The target was a DUF222 domain-containing protein from an Acidimicrobiaceae bacterium.

Target sequence, possibly a single domain of the protein: MAVTVAPREVVDEVHRASRALGLNADLADRLAVEIAFCEVHHGGGLAAWADLVAAGGDRLADAAHVPFRMTGAEVEARTTGTARIDLEPAVPLAVLARSIRDLDRRGICCTPSPDGRPGTDLVTALDLAVGDPDPTADARIAERSQDALNHGVDVDADLWRLLRGRSHDFLVAESVLDAAHTEGQGGI

Starting minibinder sequence: MRVRTYREARKIARVVLRAWKEDFEKDGELEKFRPYSLQVRELLAAALDEEERRKFLRNWEEIFEEVL

Co-folded model of the target and the binder:
């Protein structure tokens, strides 16, 4: 069973729920954008978020830092032509998909490709190499993003309910400033 | 090429920052470019010995402004 929601709602709810679980504002914001991007373009973003929460401990926070590790890999690839990032423990594609899209636009090809894979797929490593961007990827992503902005995205109703429950716990603790971050939809 | 000197770090920084600026512009998020760029500064600075690091950090704003 699915419900249709705006991409901005996914960002807001993941942000607030992640804050309720102890992530600081910056990490929660970055993670929320990654999860929302994945939900729109791959599906399984919220499921991956839930899997990380269920794993407990520092798993959610550690996954939220993976995009920062991708920055280091990009610098290395631009320096030597290639780089490899080992992800142990494995992380869901959901925290990588947007970063991989950004790298492709910037001329850094990642292997394995995220194409056709849901956000819950676990990734153990990525190889980065300087290369030509996929000439059709940008247009496909832009078209899907616009469609999601116009018509919403279908998400699992049970996951949405759980997410909103955790988000509500954060709002009861009262942070008006978190509502201002709803403007982050530009990165999906 | 390994990053061991200020000159090498400056060269890599310019390449990365130019590419990042274009992405933030395409996404309509250019206001995030400067705060996010600090990750690149810290990564490259960490690779340098103290003397080269001080020179890199001292000149960071000039490097960043060249990209704008």
């Amino acid at each position: 069973m699915a419900v249709t929601v705006a991409p901005r709602e996914v960002v807001d709810e993941v942000h607030r729920a992640s804050r309720a679980l102890g992530l600081n504002a910056d990490l929660a914001d970055r993670l929320a954008v990654e999860i929302a991007f994945c939900e729109v373009h791959h599906g399984g973003g919220l499921a991956a978020w839930a899997d990380l929460v269920a794993a407990g401990g520092d798993r959610l926070a550690d996954a939220a830092h993976v995009p920062f590790r991708m920055t280091g890999a990009e610098v290395e690839a631009r320096t030597t032509g290639t780089a490899r990032i080992d992800l142990e423990p494995a992380v869901p594609l959901a925290v990588l998909a947007r970063s991989i899209r950004d790298l492709d636009r910037r001329g850094i090809c990642c292997t394995p490709s995220p194409d056709g894979r849901p956000g819950t797929d676990l990734v153990t490593a990525l190889d980065l190499a300087v290369g030509d961007p996929d000439p059709t990827a940008d247009a496909r992503i832009a078209e899907r993003s616009q469609d999601a902005l116009n018509h919403g995205v279908d998400v699992d109703a049970d996951l949405w309910r759980l997410l909103r429950g955790r988000s509500h716990d954060f709002l009861v603790a009262e942070s008006v400033l978190d509502a201002a971050h709803t403007e982050g939809q530009g990165g999906i | 090429m390994r990053v061991r000197t200020y000159r090498e770090a400056r060269k890599i920084a310019r390449v990365v920052l130019r590419a990042w600026k274009e992405d933030f512009e395409k996404d309509g998020e250019l206001e995030k470019f400067r705060p996010y760029s600090l990750q690149v500064r810290e990564l490259l600075a960490a690779a340098l010995d103290e003397e080269e690091r001080r020179k890199f950090l001292r000149n960071w704003e000039e490097i960043f402004e060249e990209v704008l």

All structures and binding outcomes here were computed, and none was measured.

The first variant, with tryptophan in place of Asp27 in the binder's first helix, was predicted to bind worse. The aspartate had formed a salt bridge with target Arg105, despite lying near the like charge of target Asp102. The variant could not be placed reliably on the target, so the lost charge pairing was only a likely cause.

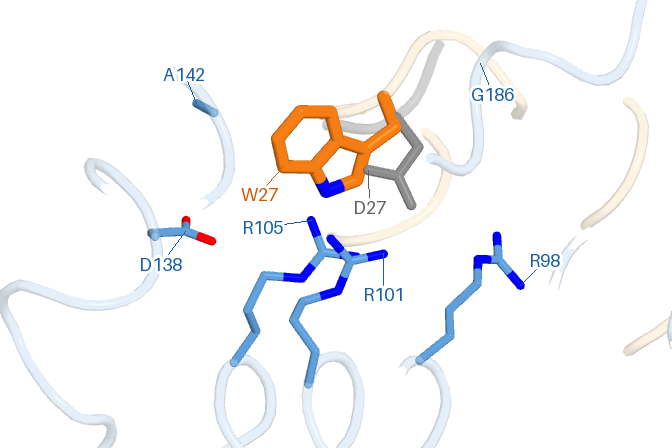
Tryptophan (orange) in place of binder Asp27 (gray), overlaid on the earlier pose, with target residues including Arg98, Arg101 and Arg105 in blue. Each close-up shows one of several predicted models, with close polar atoms joined by dashes; the text follows the consensus of the predictions, so the two can differ.

Glutamate in place of Gln39, in the binder's second helix, was predicted to boost binding and entered the baseline. Like glutamine, it rested against target Phe68 and hydrogen-bonded to target Thr71. It also packed against that threonine and formed a salt bridge with target Arg30, suggesting that a negative charge on a similarly shaped side chain suited this site.

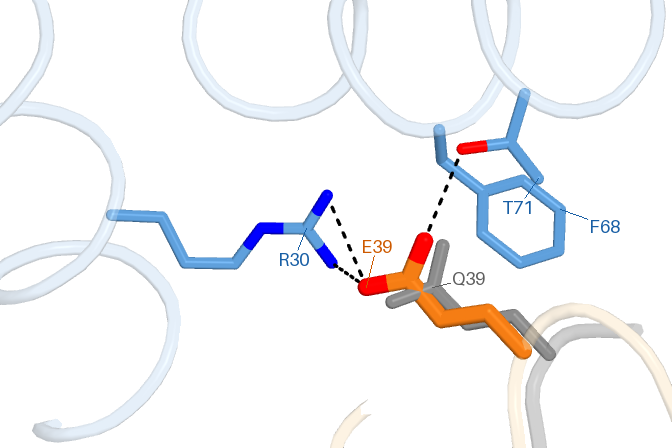
Glutamate in place of binder Gln39, with target Arg30, Phe68 and Thr71.

With asparagine in place of Asp23 in the binder's first helix, the predicted effect was positive, and the change was kept. Salt bridges to target Arg105 and Arg106 gave way to a hydrogen bond with the backbone of target Asp102, while packing against Arg106 persisted. Binder Ile12 also gained contact with target Arg78. A neutral amide may have sat more comfortably beside the acidic Asp102.

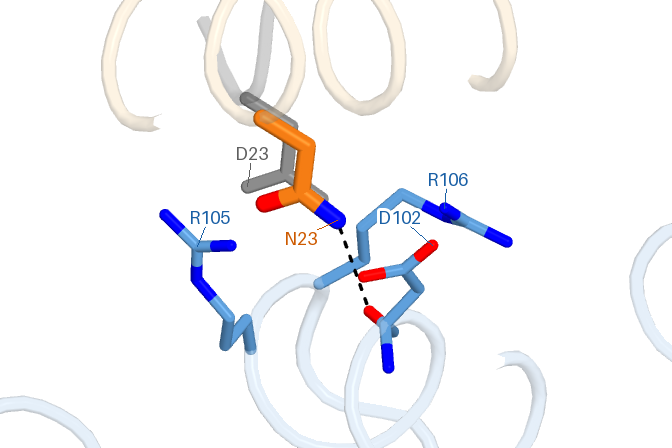
Asparagine in place of binder Asp23, with target Asp102, Arg105 and Arg106.

A variant with tyrosine in place of Val16 and tryptophan in place of Asn23, both in the binder's first helix, was predicted to bind far worse. The valine had only grazed target Glu74, Val75 and Arg78, while the asparagine had supplied the hydrogen bond to the target's backbone. No dependable pose emerged. Either ring might have crowded the interface, but their effects could not be separated.

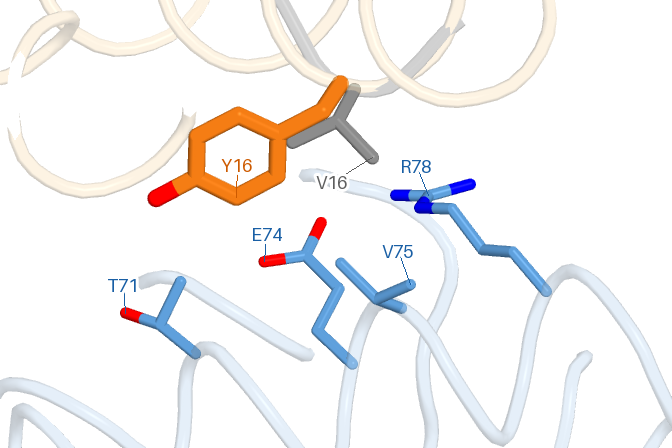
Tyrosine in place of binder Val16, overlaid on the earlier pose, with target Thr71, Glu74, Val75 and Arg78.

Alanine in place of Lys26 in the binder's first helix, together with leucine in place of Val40 in the second, was predicted to boost binding. Both joined the baseline. The lysine had paired with target Asp138 but pressed against the like-charged target Arg105, which alanine merely brushed. Leucine kept valine's slight contact with target Thr71 and just reached target Val75. Elsewhere, binder Asp27 gained a salt bridge to target Arg98, and binder Leu44 settled against Val75. Reduced repulsion, better packing or both could have helped.

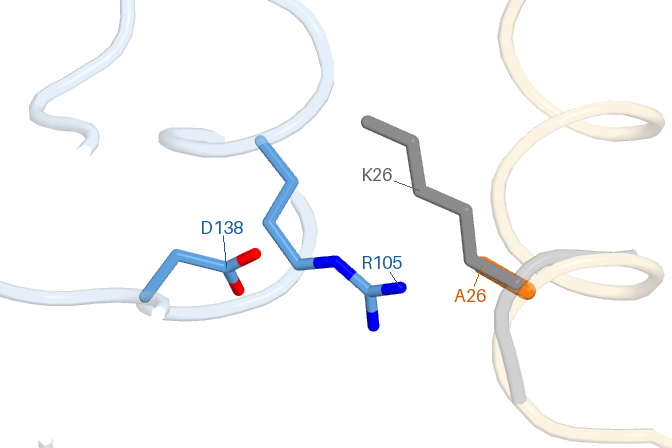
Alanine in place of binder Lys26, with target Arg105 and Asp138.

For glutamine in place of Lys32 and phenylalanine in place of Leu44, both in the binder's second helix, the predicted effect was strongly negative. Glutamine lost the lysine's faint contact with target Asp29, while phenylalanine lay against target Val75 as leucine had. Farther away, binder Ile12 lost its packing with target Arg78 and Thr79, as did binder Asn23 with target Arg106. The pair may therefore have shifted how the first helix sat.

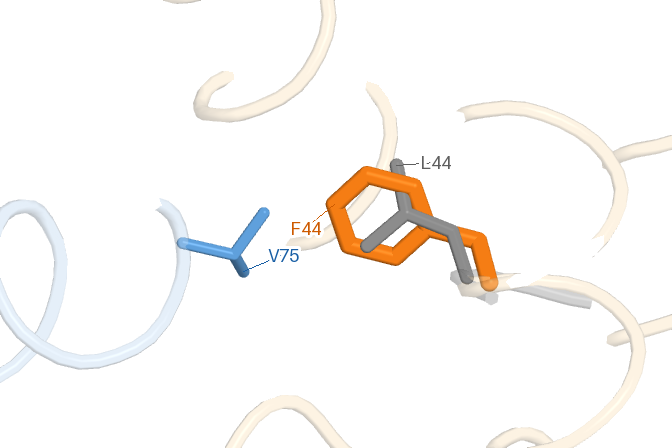
Phenylalanine in place of binder Leu44, with target Val75.

Tyrosine in place of Ala19 and asparagine in place of Trp20, in the binder's first helix, were together predicted to diminish binding sharply. Both original residues had leaned on target Arg106, and the tryptophan had also covered target Thr71 and hydrogen-bonded to target Glu74. The variant's position on the target was uncertain. Losing the broad indole ring, or adding bulk where alanine had fitted, were plausible causes.

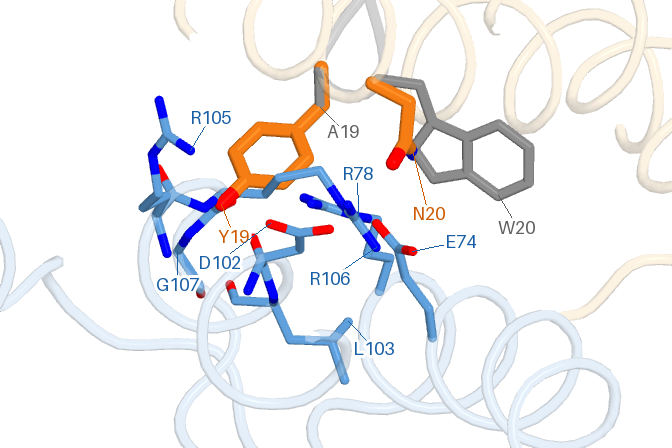
Tyrosine and asparagine in place of binder Ala19 and Trp20, overlaid on the earlier pose, with target residues including Glu74, Arg78 and Arg106.

With tyrosine in place of Glu39 in its second helix, the binder was predicted to bind worse. Tyrosine packed against target Phe68 and Thr71 and hydrogen-bonded to the backbone of Phe68, but the salt bridge to target Arg30 was gone. The new contacts apparently did not make up for the charge.

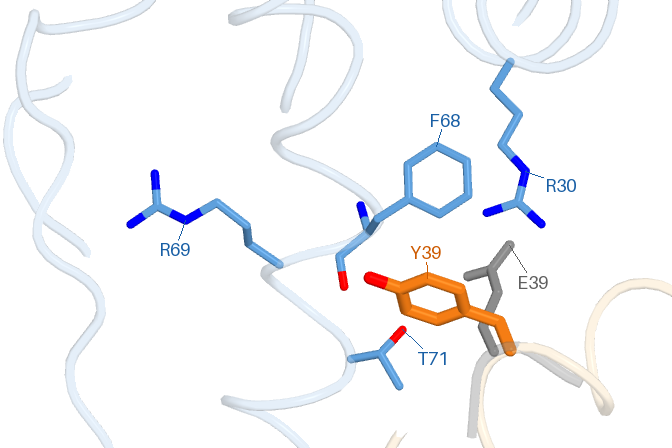
Tyrosine in place of binder Glu39, with target Arg30, Phe68, Arg69 and Thr71.

Histidine in place of Glu39 with alanine in place of Leu43, one turn along the same binder helix, had a negative predicted effect. Histidine stayed against target Phe68 without bridging to target Arg30. Leucine had covered target Thr71, Gly72 and Val75, whereas alanine scarcely reached the first two. Binder Tyr36 and Leu40 gained packing with target Phe68 and Thr71, respectively, but the loss of charge, of nonpolar surface or of both probably mattered more.

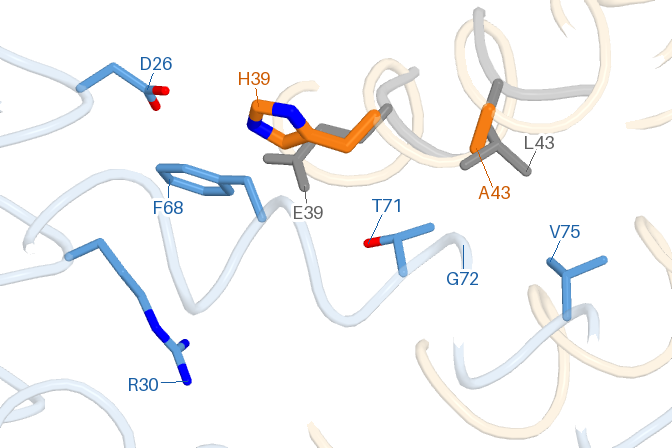
Histidine and alanine in place of binder Glu39 and Leu43, with target residues including Arg30, Phe68, Thr71, Gly72 and Val75.

Leucine in place of Met1, in the binder's N-terminal loop, combined with asparagine in place of Ile12 in its first helix, was predicted to diminish binding. The methionine had hardly met target Thr79, and leucine lay against target Val75 instead. Asparagine traded isoleucine's packing with target Arg78 and Thr79 for contact with Val75 and a hydrogen bond to Thr79. A polar group may have been a poor substitute there, though neither change was tried alone.

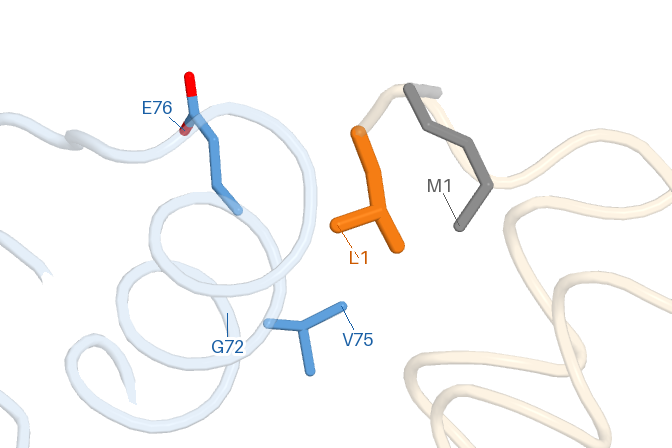
Leucine in place of binder Met1, with the earlier binder overlaid on the new pose beside target Gly72, Val75 and Glu76.

A variant carrying arginine in place of Tyr36 and valine in place of Leu43, both in the binder's second helix, was predicted to bind better and became the baseline. Arginine lay against target Arg30 as tyrosine had, now bringing like charges together. Valine retained packing with target Thr71 and Gly72 but not Val75, and binder Leu40 gained packing with Thr71. These contacts did not clearly explain the improvement, and neither change could be credited alone.

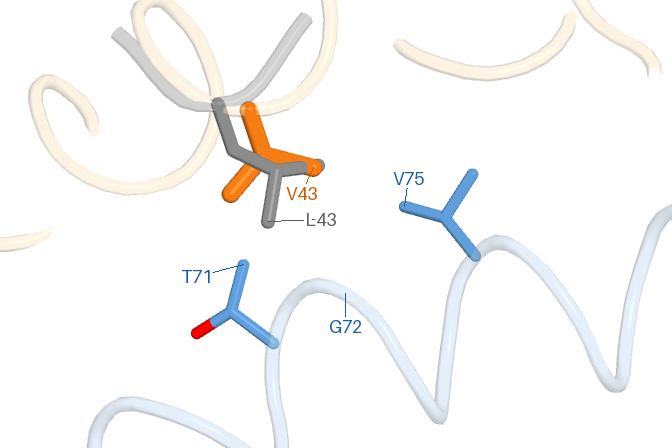
Valine in place of binder Leu43, with target Thr71, Gly72 and Val75.

The predicted effect of aspartate in place of binder Arg36 was strongly negative. Although opposite in charge to target Arg30, aspartate made no lasting contact with the target, perhaps because it was too short to reach as tyrosine and arginine had. Binder Asp27 and Glu29 also lost their salt bridges to target Arg98, and binder Leu40 its packing with target Thr71. New contacts of binder Ile12 with target Val75 and binder Glu39 with Thr71 evidently did not compensate.

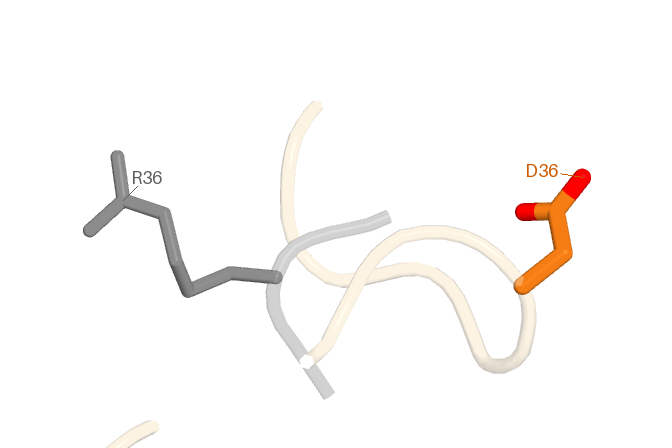
Aspartate in place of binder Arg36, with the earlier binder overlaid on the new pose and no target residue near enough to draw.

Asparagine in place of Glu31, in the binder's second helix, left predicted binding about the same and was not adopted. It removed a like charge near target Glu183 but formed no stable contact of its own, and binder Asp27 lost its packing with target Gly187. The repulsion seemed to have cost little.

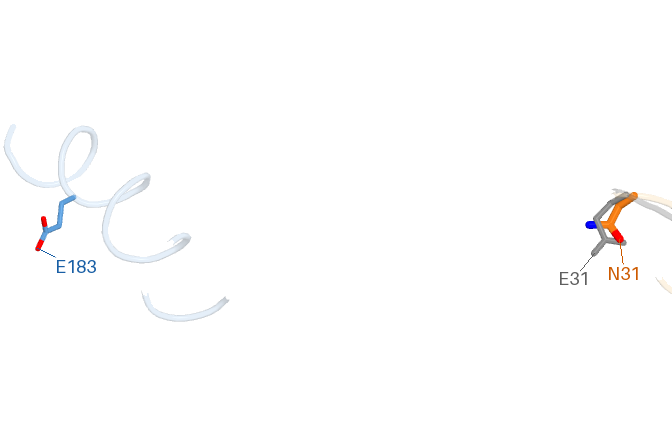
Asparagine in place of binder Glu31, with target Glu183.

Arginine in place of Asp27, in the binder's first helix, was predicted to diminish binding greatly. In the baseline, the aspartate formed salt bridges with target Arg98, Arg101 and Arg105 and touched target Gly187. The variant gave no trustworthy pose, but a positive side chain would presumably have been repelled by this arginine cluster.

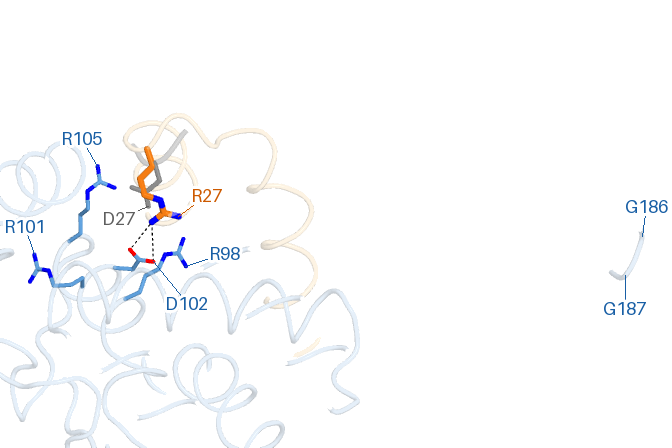
Arginine in place of binder Asp27, with target residues including Arg98, Arg101, Asp102 and Arg105.

With aspartate in place of binder Glu31, predicted binding was essentially unchanged, and the baseline stood. Glutamate had been close to target Glu183, while the shorter acid made no persistent contact. As with asparagine, the result suggested that this position contributed little.

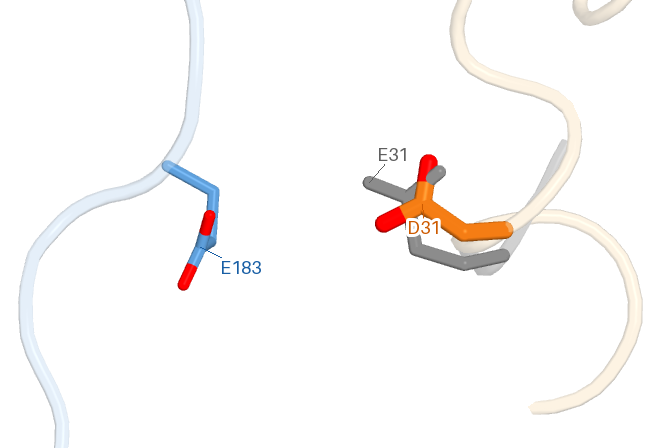
Aspartate in place of binder Glu31, with target Glu183.

The best design overall differed from the start by carrying Asn23, Ala26, Arg36, Glu39, Leu40 and Val43. It was predicted to bind far better than the starting binder, and its interface was modelled with confidence.

Final sequence: MRVRTYREARKIARVVLRAWKENFEADGELEKFRPRSLELREVLAAALDEEERRKFLRNWEEIFEEVL

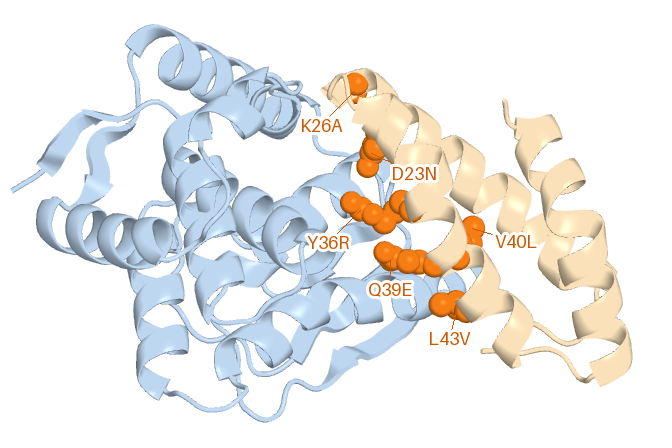
The whole final complex, with the target in pale blue, the binder in pale orange and side chains that differ from the start as orange spheres.

Taken together, the predictions favored acidic side chains facing the target's arginines at particular sites: binder Asp27 against target Arg98, Arg101 and Arg105, supported by binder Glu29, and binder Glu39 against target Arg30. At binder position 23 they preferred a neutral amide able to hydrogen-bond to the backbone of target Asp102.

The favored designs also had largely nonpolar packing from both helices. Binder Ile12 met target Arg78 and Thr79, binder Ala19 and Trp20 met target Arg106, and binder Leu40, Val43 and Leu44 covered target Thr71, Gly72 and Val75. Support for these residues, and for a small neutral one at binder position 26, came from paired changes. Binder position 36 appeared to need enough length to reach target Arg30, whereas position 31 tolerated both substitutes tried.

The predictions disfavored removing the acid at binder position 27 or 39 and placing aspartate at 36. Less certainly, because these changes came in pairs, they argued against new aromatic rings at binder positions 16, 19, 23 and 44, small polar residues at 12 and 20, and trimming 43 to alanine.